# Designing a minibinder for an HPr domain-containing protein

The target is an HPr domain-containing protein.

Target sequence: MIERSFRMTDPQGMHARPASAVVKVAKGFSSDLTLIAEDSVSLKNMMKILSQGIQPGTAFTVQASGEDESAAIQAIADVLKNEGLAEEA

Starting minibinder: SEAEFRKKIEEKLDNALASMERHVEEGTLTAKVRKKLIRALEQVAKADEKYKALAEAAIEVLENADKKSKEKLIFIVREFKIALRLLMNQ

Co-folded model of the target and the binder:
């Protein structure tokens, strides 16, 4: 299990369109991918991600656990950056 | 037909989310209103697998509404409405 921490930089927060892009990437990996914010939710469940209501400036953690965990967490970091959604803290 | 049933389920879900947002905005999301909305959302979740995850997430938000600020609830519901539009286009 590995983890990396981020800060929400998108001025609209964790909104539906970029969340959809994150979920699509997450579903490409067999690892468990967990978003830790107010609660701990799967990065493969878009509706649970949106229910966290992550606002701009909020810190959150991504945990990856599984056979492809290193590739998975790097891909999540990349999509968060490419969508302009978050920066690594 | 299946298409007609899906359209009806989409309308039911859309109406429930709009009602949820309005009640949050107006400060009228009482226990009675939450229970009524949850029943409608449970019908959606049972009726159409495509919309089950969204309906269940909305139920959970309603069940925990007292733990969230008005501003956060409005944000979440508006994002659920956008998610519905994305699902409808799939």
């Amino acid at each position: 299990m590995i983890e990396r921490s981020f800060r929400m930089t998108d001025p609209q927060g964790m909104h539906a369109r970029p969340a959809s892009a994150v979920v699509k990437v997450a579903k490409g990996f067999s690892s468990d991918l967990t978003l830790i914010a107010e609660d701990s939710v799967s990065l493969k469940n878009m509706m649970k991600i949106l229910s966290q209501g992550i606002q701009p400036g909020t810190a959150f953690t991504v945990q990856a656990s599984g056979e492809d965990e290193s590739a998975a967490i790097q891909a999540i970091a990349d999509v968060l950056k490419n969508e302009g959604l978050a920066e690594e803290a | 037909s299946e298409a007609e049933f899906r359209k009806k389920i989409e309308e039911k879900l859309d109406n429930a989310l709009a009602s949820m947002e309005r009640h949050v905005e107006e400060g009228t999301l009482t226990a009675k209103v939450r229970k009524k909305l949850i029943r409608a959302l449970e019908q959606v979740a049972k009726a159409d697998e495509k919309y089950k995850a969204l309906a269940e997430a909305a139920i959970e938000v309603l069940e925990n509404a007292d733990k969230k600020s008005k501003e956060k609830l409005i944000f979440i519901v508006r994002e659920f409405k956008i998610a519905l539009r994305l699902l409808m286009n799939q």

All structures and binding effects described here, however plausible, are computed predictions rather than measurements.

## The contact face of helices 3 and 4

The first mutant is E79A, in binder helix 4, where Glu79 lies against target His15 and Leu50 and hydrogen-bonds to the backbone of Ala16. By the model, it is more likely to bind than the starting design, and it becomes the current lead. Ala79 keeps only the Leu50 contact, while binder Phe75 now reaches target Ile54 and Gln55. Burying a charged group may have cost more than its hydrogen bond repaid.

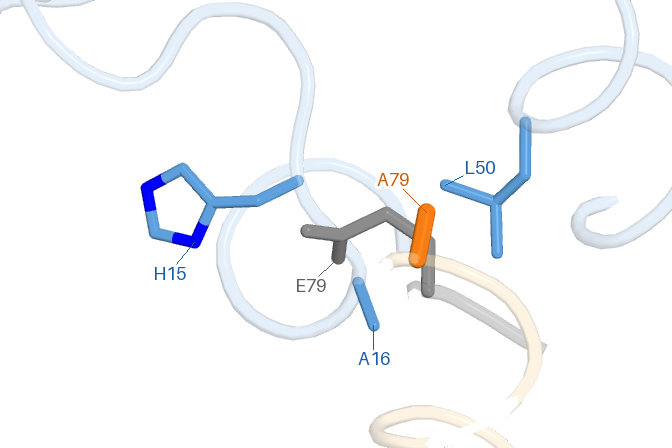
E79A beside target His15, Ala16 and Leu50, with the old side chain gray, the new one orange and target residues blue. The close-ups each come from a single predicted structure, whose polar contacts are dashed; a bond that most other predictions lack is treated as absent in the text.

F80L changes the next residue, whose ring rests on target Leu50 and Ser51. The model finds this mutant far less likely to bind than the current lead. Leu80 retains Leu50 but loses Ser51, suggesting that it takes the broad ring to cover this patch.

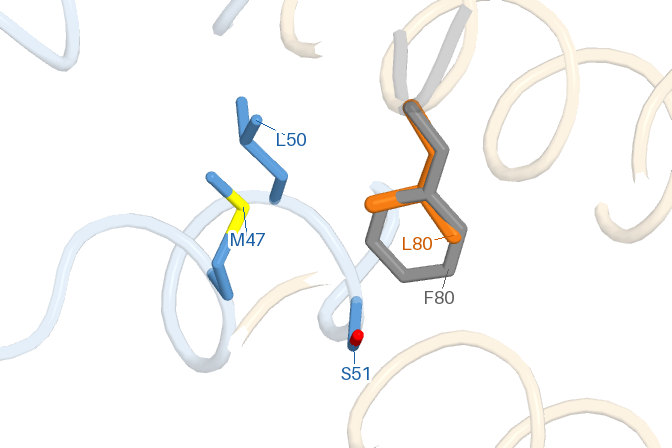
F80L with target Met47, Leu50 and Ser51.

A turn further along helix 4, A83G removes a methyl group that touches target Met47. Binding becomes less likely in the model. Gly83 only grazes target Ala16 and Met47, so the substitution probably leaves a gap, and glycine may also loosen the helix.

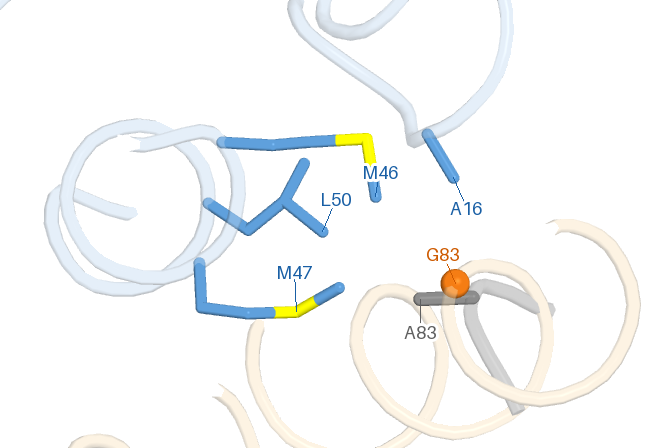
A83G with target Ala16, Met46, Met47 and Leu50.

In binder helix 3, A53I enlarges a residue that only brushes target Met47. The mutant is predicted to be much less likely to bind. Ile53 does meet Met47, and binder Phe75 gains target Met14, but binder Ala57 loses its hold on Met47. The branched side chain may wedge apart surfaces that already fit.

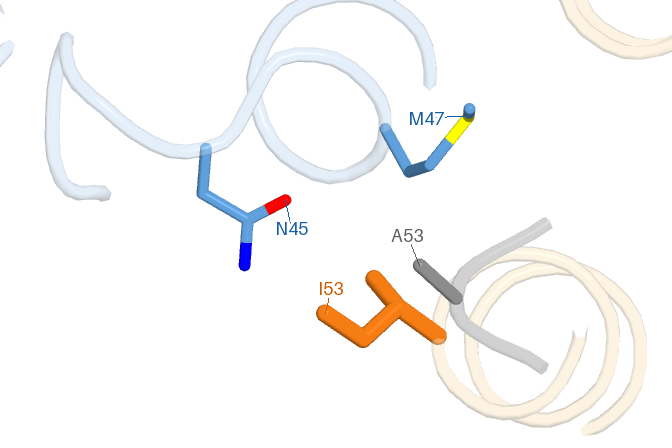
A53I near target Asn45 and Met47.

## The loop and the helices on either side

K68Q alters the binder loop before helix 4, where Lys68 forms a salt bridge with target Glu38. The model rates it less likely to bind. Gln68 makes only marginal contact with Glu38, and the lost charge pairing is the likely cause.

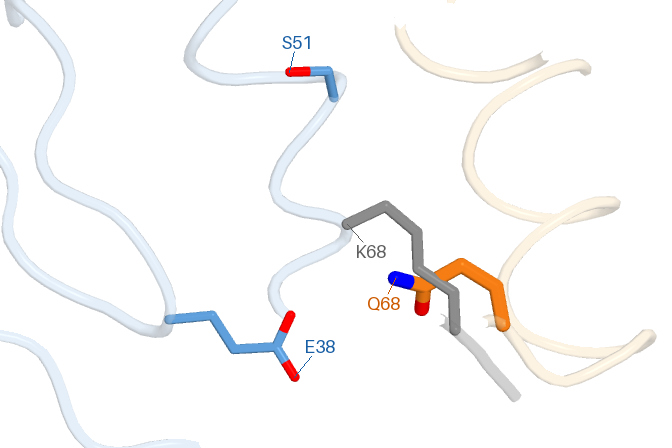
K68Q with target Glu38 and Ser51.

I76M replaces a helix 4 residue seated against target Ser51 and Gly53. This mutant is far less likely to bind by the model, which cannot place it reliably on the target. There are thus no new contacts to interpret, though compact, branched isoleucine may suit these small residues better than a long, flexible chain.

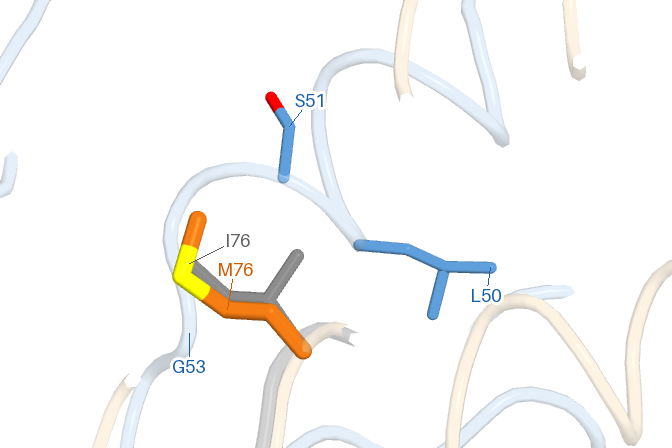
I76M with target Leu50, Ser51 and Gly53.

Next door, F75M exchanges the ring that spreads over target Gly13, Gly53, Ile54 and Gln55, all in loops. The result is a design predicted less likely to bind. Met75 keeps all these partners and adds target Met14, so the contacts do not explain the decline.

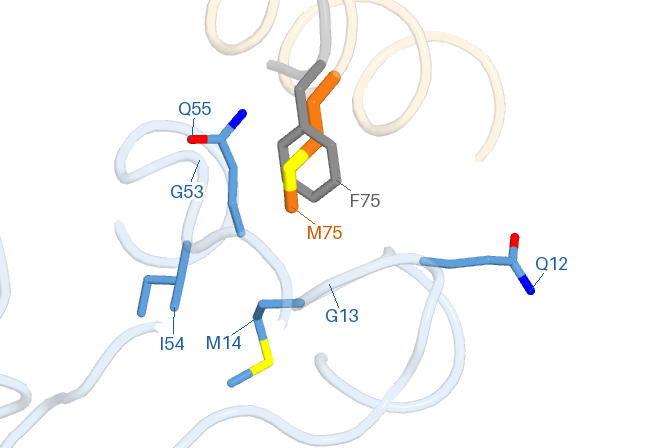
F75M among target Gln12, Gly13, Met14, Gly53, Ile54 and Gln55.

Back in helix 3, L54R puts a charge in place of a leucine that leans on target Met47. According to the model, binding is less likely. Arg54 still touches Met47, and binder Phe80 now does too. Holding a charged group beside a nonpolar methionine perhaps offsets the extra packing.

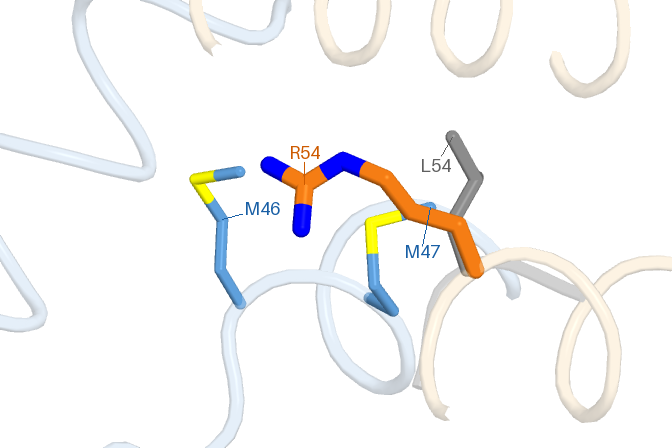
L54R beside target Met46 and Met47.

F80V tries a small, branched side chain in place of the helix 4 ring covering target Leu50 and Ser51. It comes out far less likely to bind, and the model settles on no dependable arrangement of the complex. Together with F80L, this suggests that position 80 needs size or flatness as well as nonpolar character.

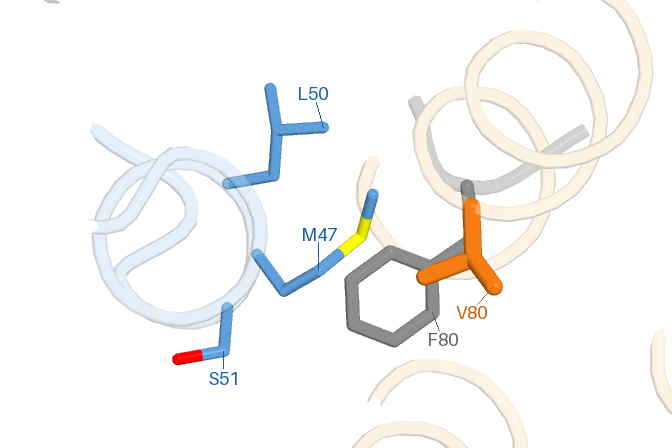
F80V with target Met47, Leu50 and Ser51.

I76Y brings an aromatic ring to the helix 4 site facing target Ser51 and Gly53. Predicted binding is much less likely, and the binder's placement is again uncertain. Tyrosine and methionine both reach further than isoleucine, so limited room could account for both results.

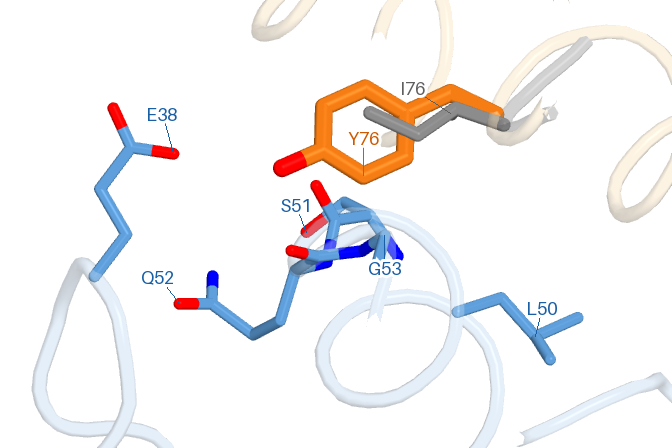
I76Y laid onto the earlier design's pose, with target Glu38, Leu50, Ser51, Gln52 and Gly53.

## Around target Ala16 and Met47, and out to binder helix 1

Near the end of helix 4, L86M changes a residue in contact with target Ala16. The model judges this mutant more likely to bind, making E79A+L86M the current lead. Met86 keeps Ala16 and extends to target Met46. Its longer, flexible side chain plausibly finds surface that leucine cannot reach.

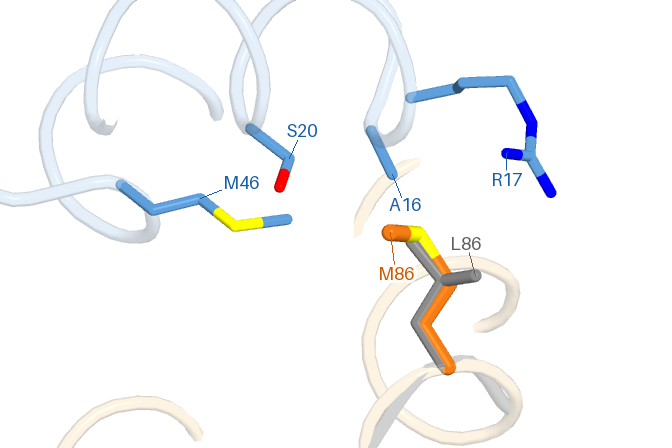
L86M with target Ala16, Arg17, Ser20 and Met46.

F5A removes a helix 1 ring that has no steady contact with the target. The modelled likelihood of binding is essentially unchanged, and the substitution is not kept. Ala5 also stays clear of the target, which presumably explains the indifference.

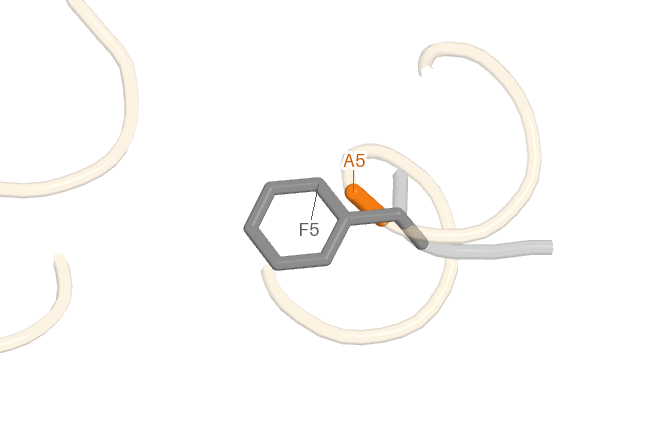
F5A, with no target residue close enough to be drawn.

A83G is now tried with Met86 present, again trimming the helix 4 alanine that meets target Met47. Compared with the current lead, it is less likely to bind in the model. Gly83 merely skims target Ala16, Met46 and Met47. The same result in two backgrounds supports a role for the methyl group, in packing or in helix stability.

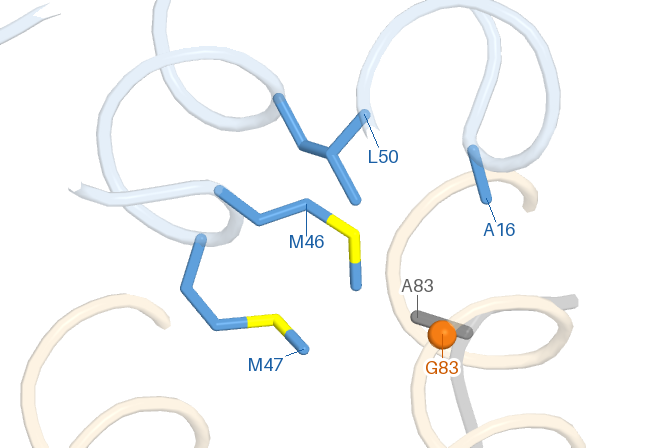
A83G near target Ala16, Met46, Met47 and Leu50.

A53W places tryptophan in helix 3, where alanine lies just within reach of target Met47. The model makes it far less likely to bind and yields no trustworthy complex. As with isoleucine, the simplest reading is that this position has little space to spare.

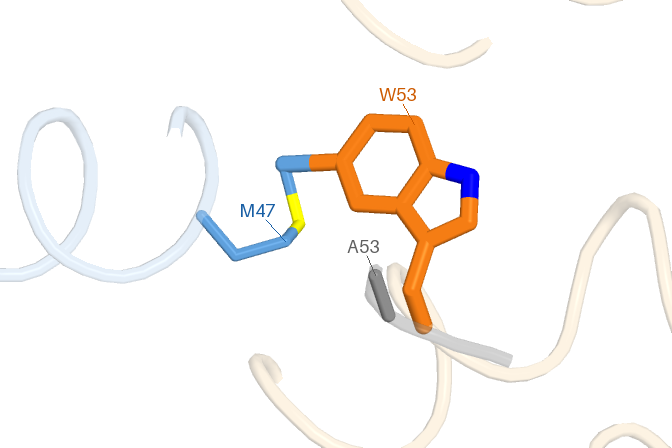
A53W beside target Met47.

I82G removes a helix 4 side chain that rests on target Ala16. By the model, the mutant is more likely to bind, and the current lead becomes E79A+I82G+L86M. Gly82 hardly reaches Ala16, and binder Met86 loses target Met46, so the contacts do not explain the gain. Less bulk may let the helix settle differently, but that is conjecture.

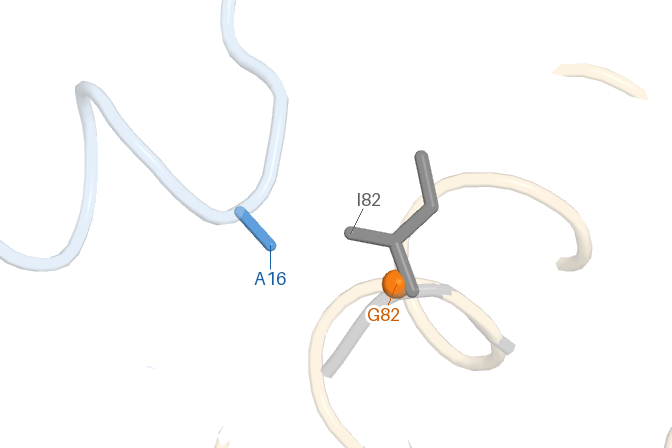
I82G beside target Ala16.

S19I makes a polar helix 1 residue nonpolar, at a site with no persistent target contact. The mutant is predicted to be about as likely to bind as the current lead, which keeps its serine. Ile19 finds no target partner either, consistent with a position outside the interface.

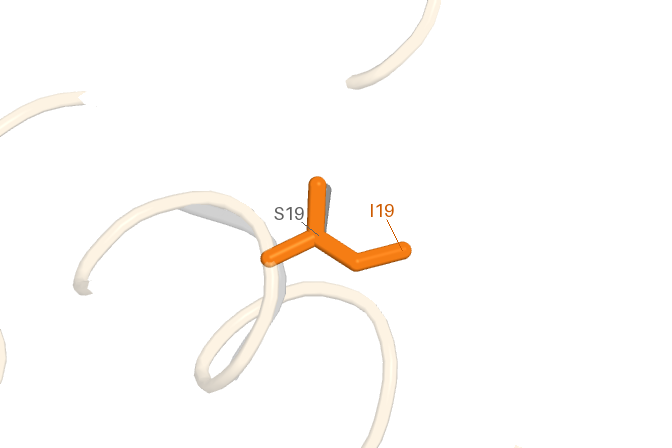
S19I, with no target residue near enough to be shown.

## Helix 4 against the target loops

F75E puts a carboxylate in place of the binder ring that now covers target Gly13, Met14, Gly53, Ile54 and Gln55. The model finds binding about equally likely, and Phe75 stays. Glu75 touches Gly53 and forms hydrogen bonds to Gln55 and the backbone of Ile54. These polar interactions appear to compensate for the lost packing.

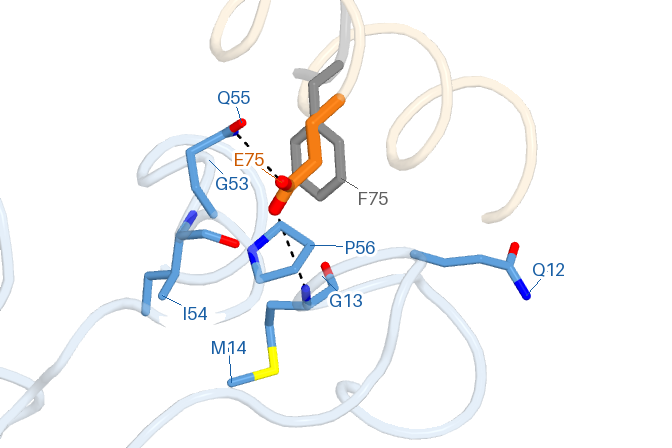
F75E among target Gln12, Gly13, Met14, Gly53, Ile54, Gln55 and Pro56.

A79P introduces proline within helix 4, where alanine touches target Leu50. Binding is far less likely by the model. Pro79 meets target His15 and Leu50, binder Lys72 gains hydrogen bonds to the backbone of target Gln52 and Gly53, and binder Phe75 trades target Ile54 for Gln12. Binder Phe80, however, loses both target Leu50 and Ser51. Proline cannot donate a helical hydrogen bond, and it probably distorts the helix enough to displace that ring.

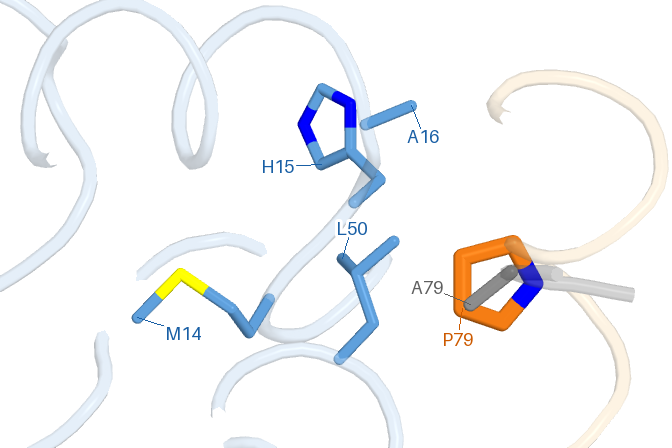
A79P with target Met14, His15, Ala16 and Leu50.

## The whole interface

The best design overall is E79A+I82G+L86M, which the model considers far more likely to bind than the starting minibinder, with a confidently predicted interface.

Final sequence: SEAEFRKKIEEKLDNALASMERHVEEGTLTAKVRKKLIRALEQVAKADEKYKALAEAAIEVLENADKKSKEKLIFIVRAFKGALRMLMNQ

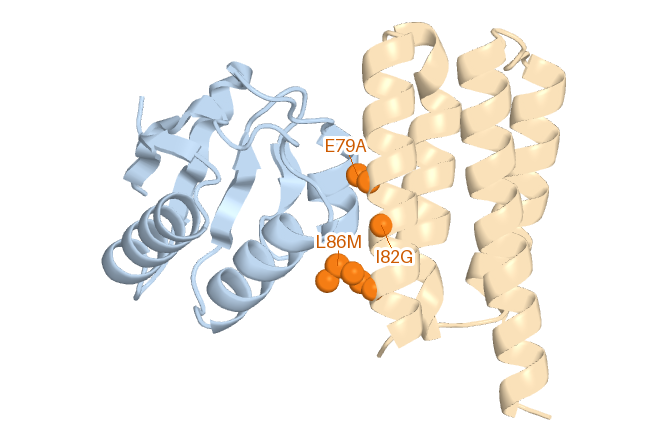
The final complex, with the target pale blue, the binder pale orange and side chains that differ from the start as orange spheres.

The predictions favor a closely fitted, nonpolar face on helix 4. At its center, binder Ile76 sits against target Ser51 and Gly53, and the ring of binder Phe80 covers target Leu50 and Ser51. Small residues are preferred nearby: alanine at binder positions 79 and 83, and glycine at 82. A flexible methionine suits position 86, where it ends up against target Ala16, Arg17 and Ser20. Position 75 can meet the target loops with either a phenylalanine ring or a hydrogen-bonding glutamate, while methionine does less well.

Around target Met47, the model favors nonpolar leucine at binder position 54 and small alanine at 53, with binder Ala57 adding a contact. It also prefers a positive charge at binder position 68, opposite target Glu38. Binder Lys72 and Glu60 form further salt bridges, to target Glu38 and Lys48 respectively, though no mutant tests them or Ala57.

In the binder, the predictions argue against added bulk at 53, longer side chains at 76, smaller ones at 80, arginine at 54, glycine at 83, and glutamate or proline at 79. They favor preserving the central fit over simply adding contacts.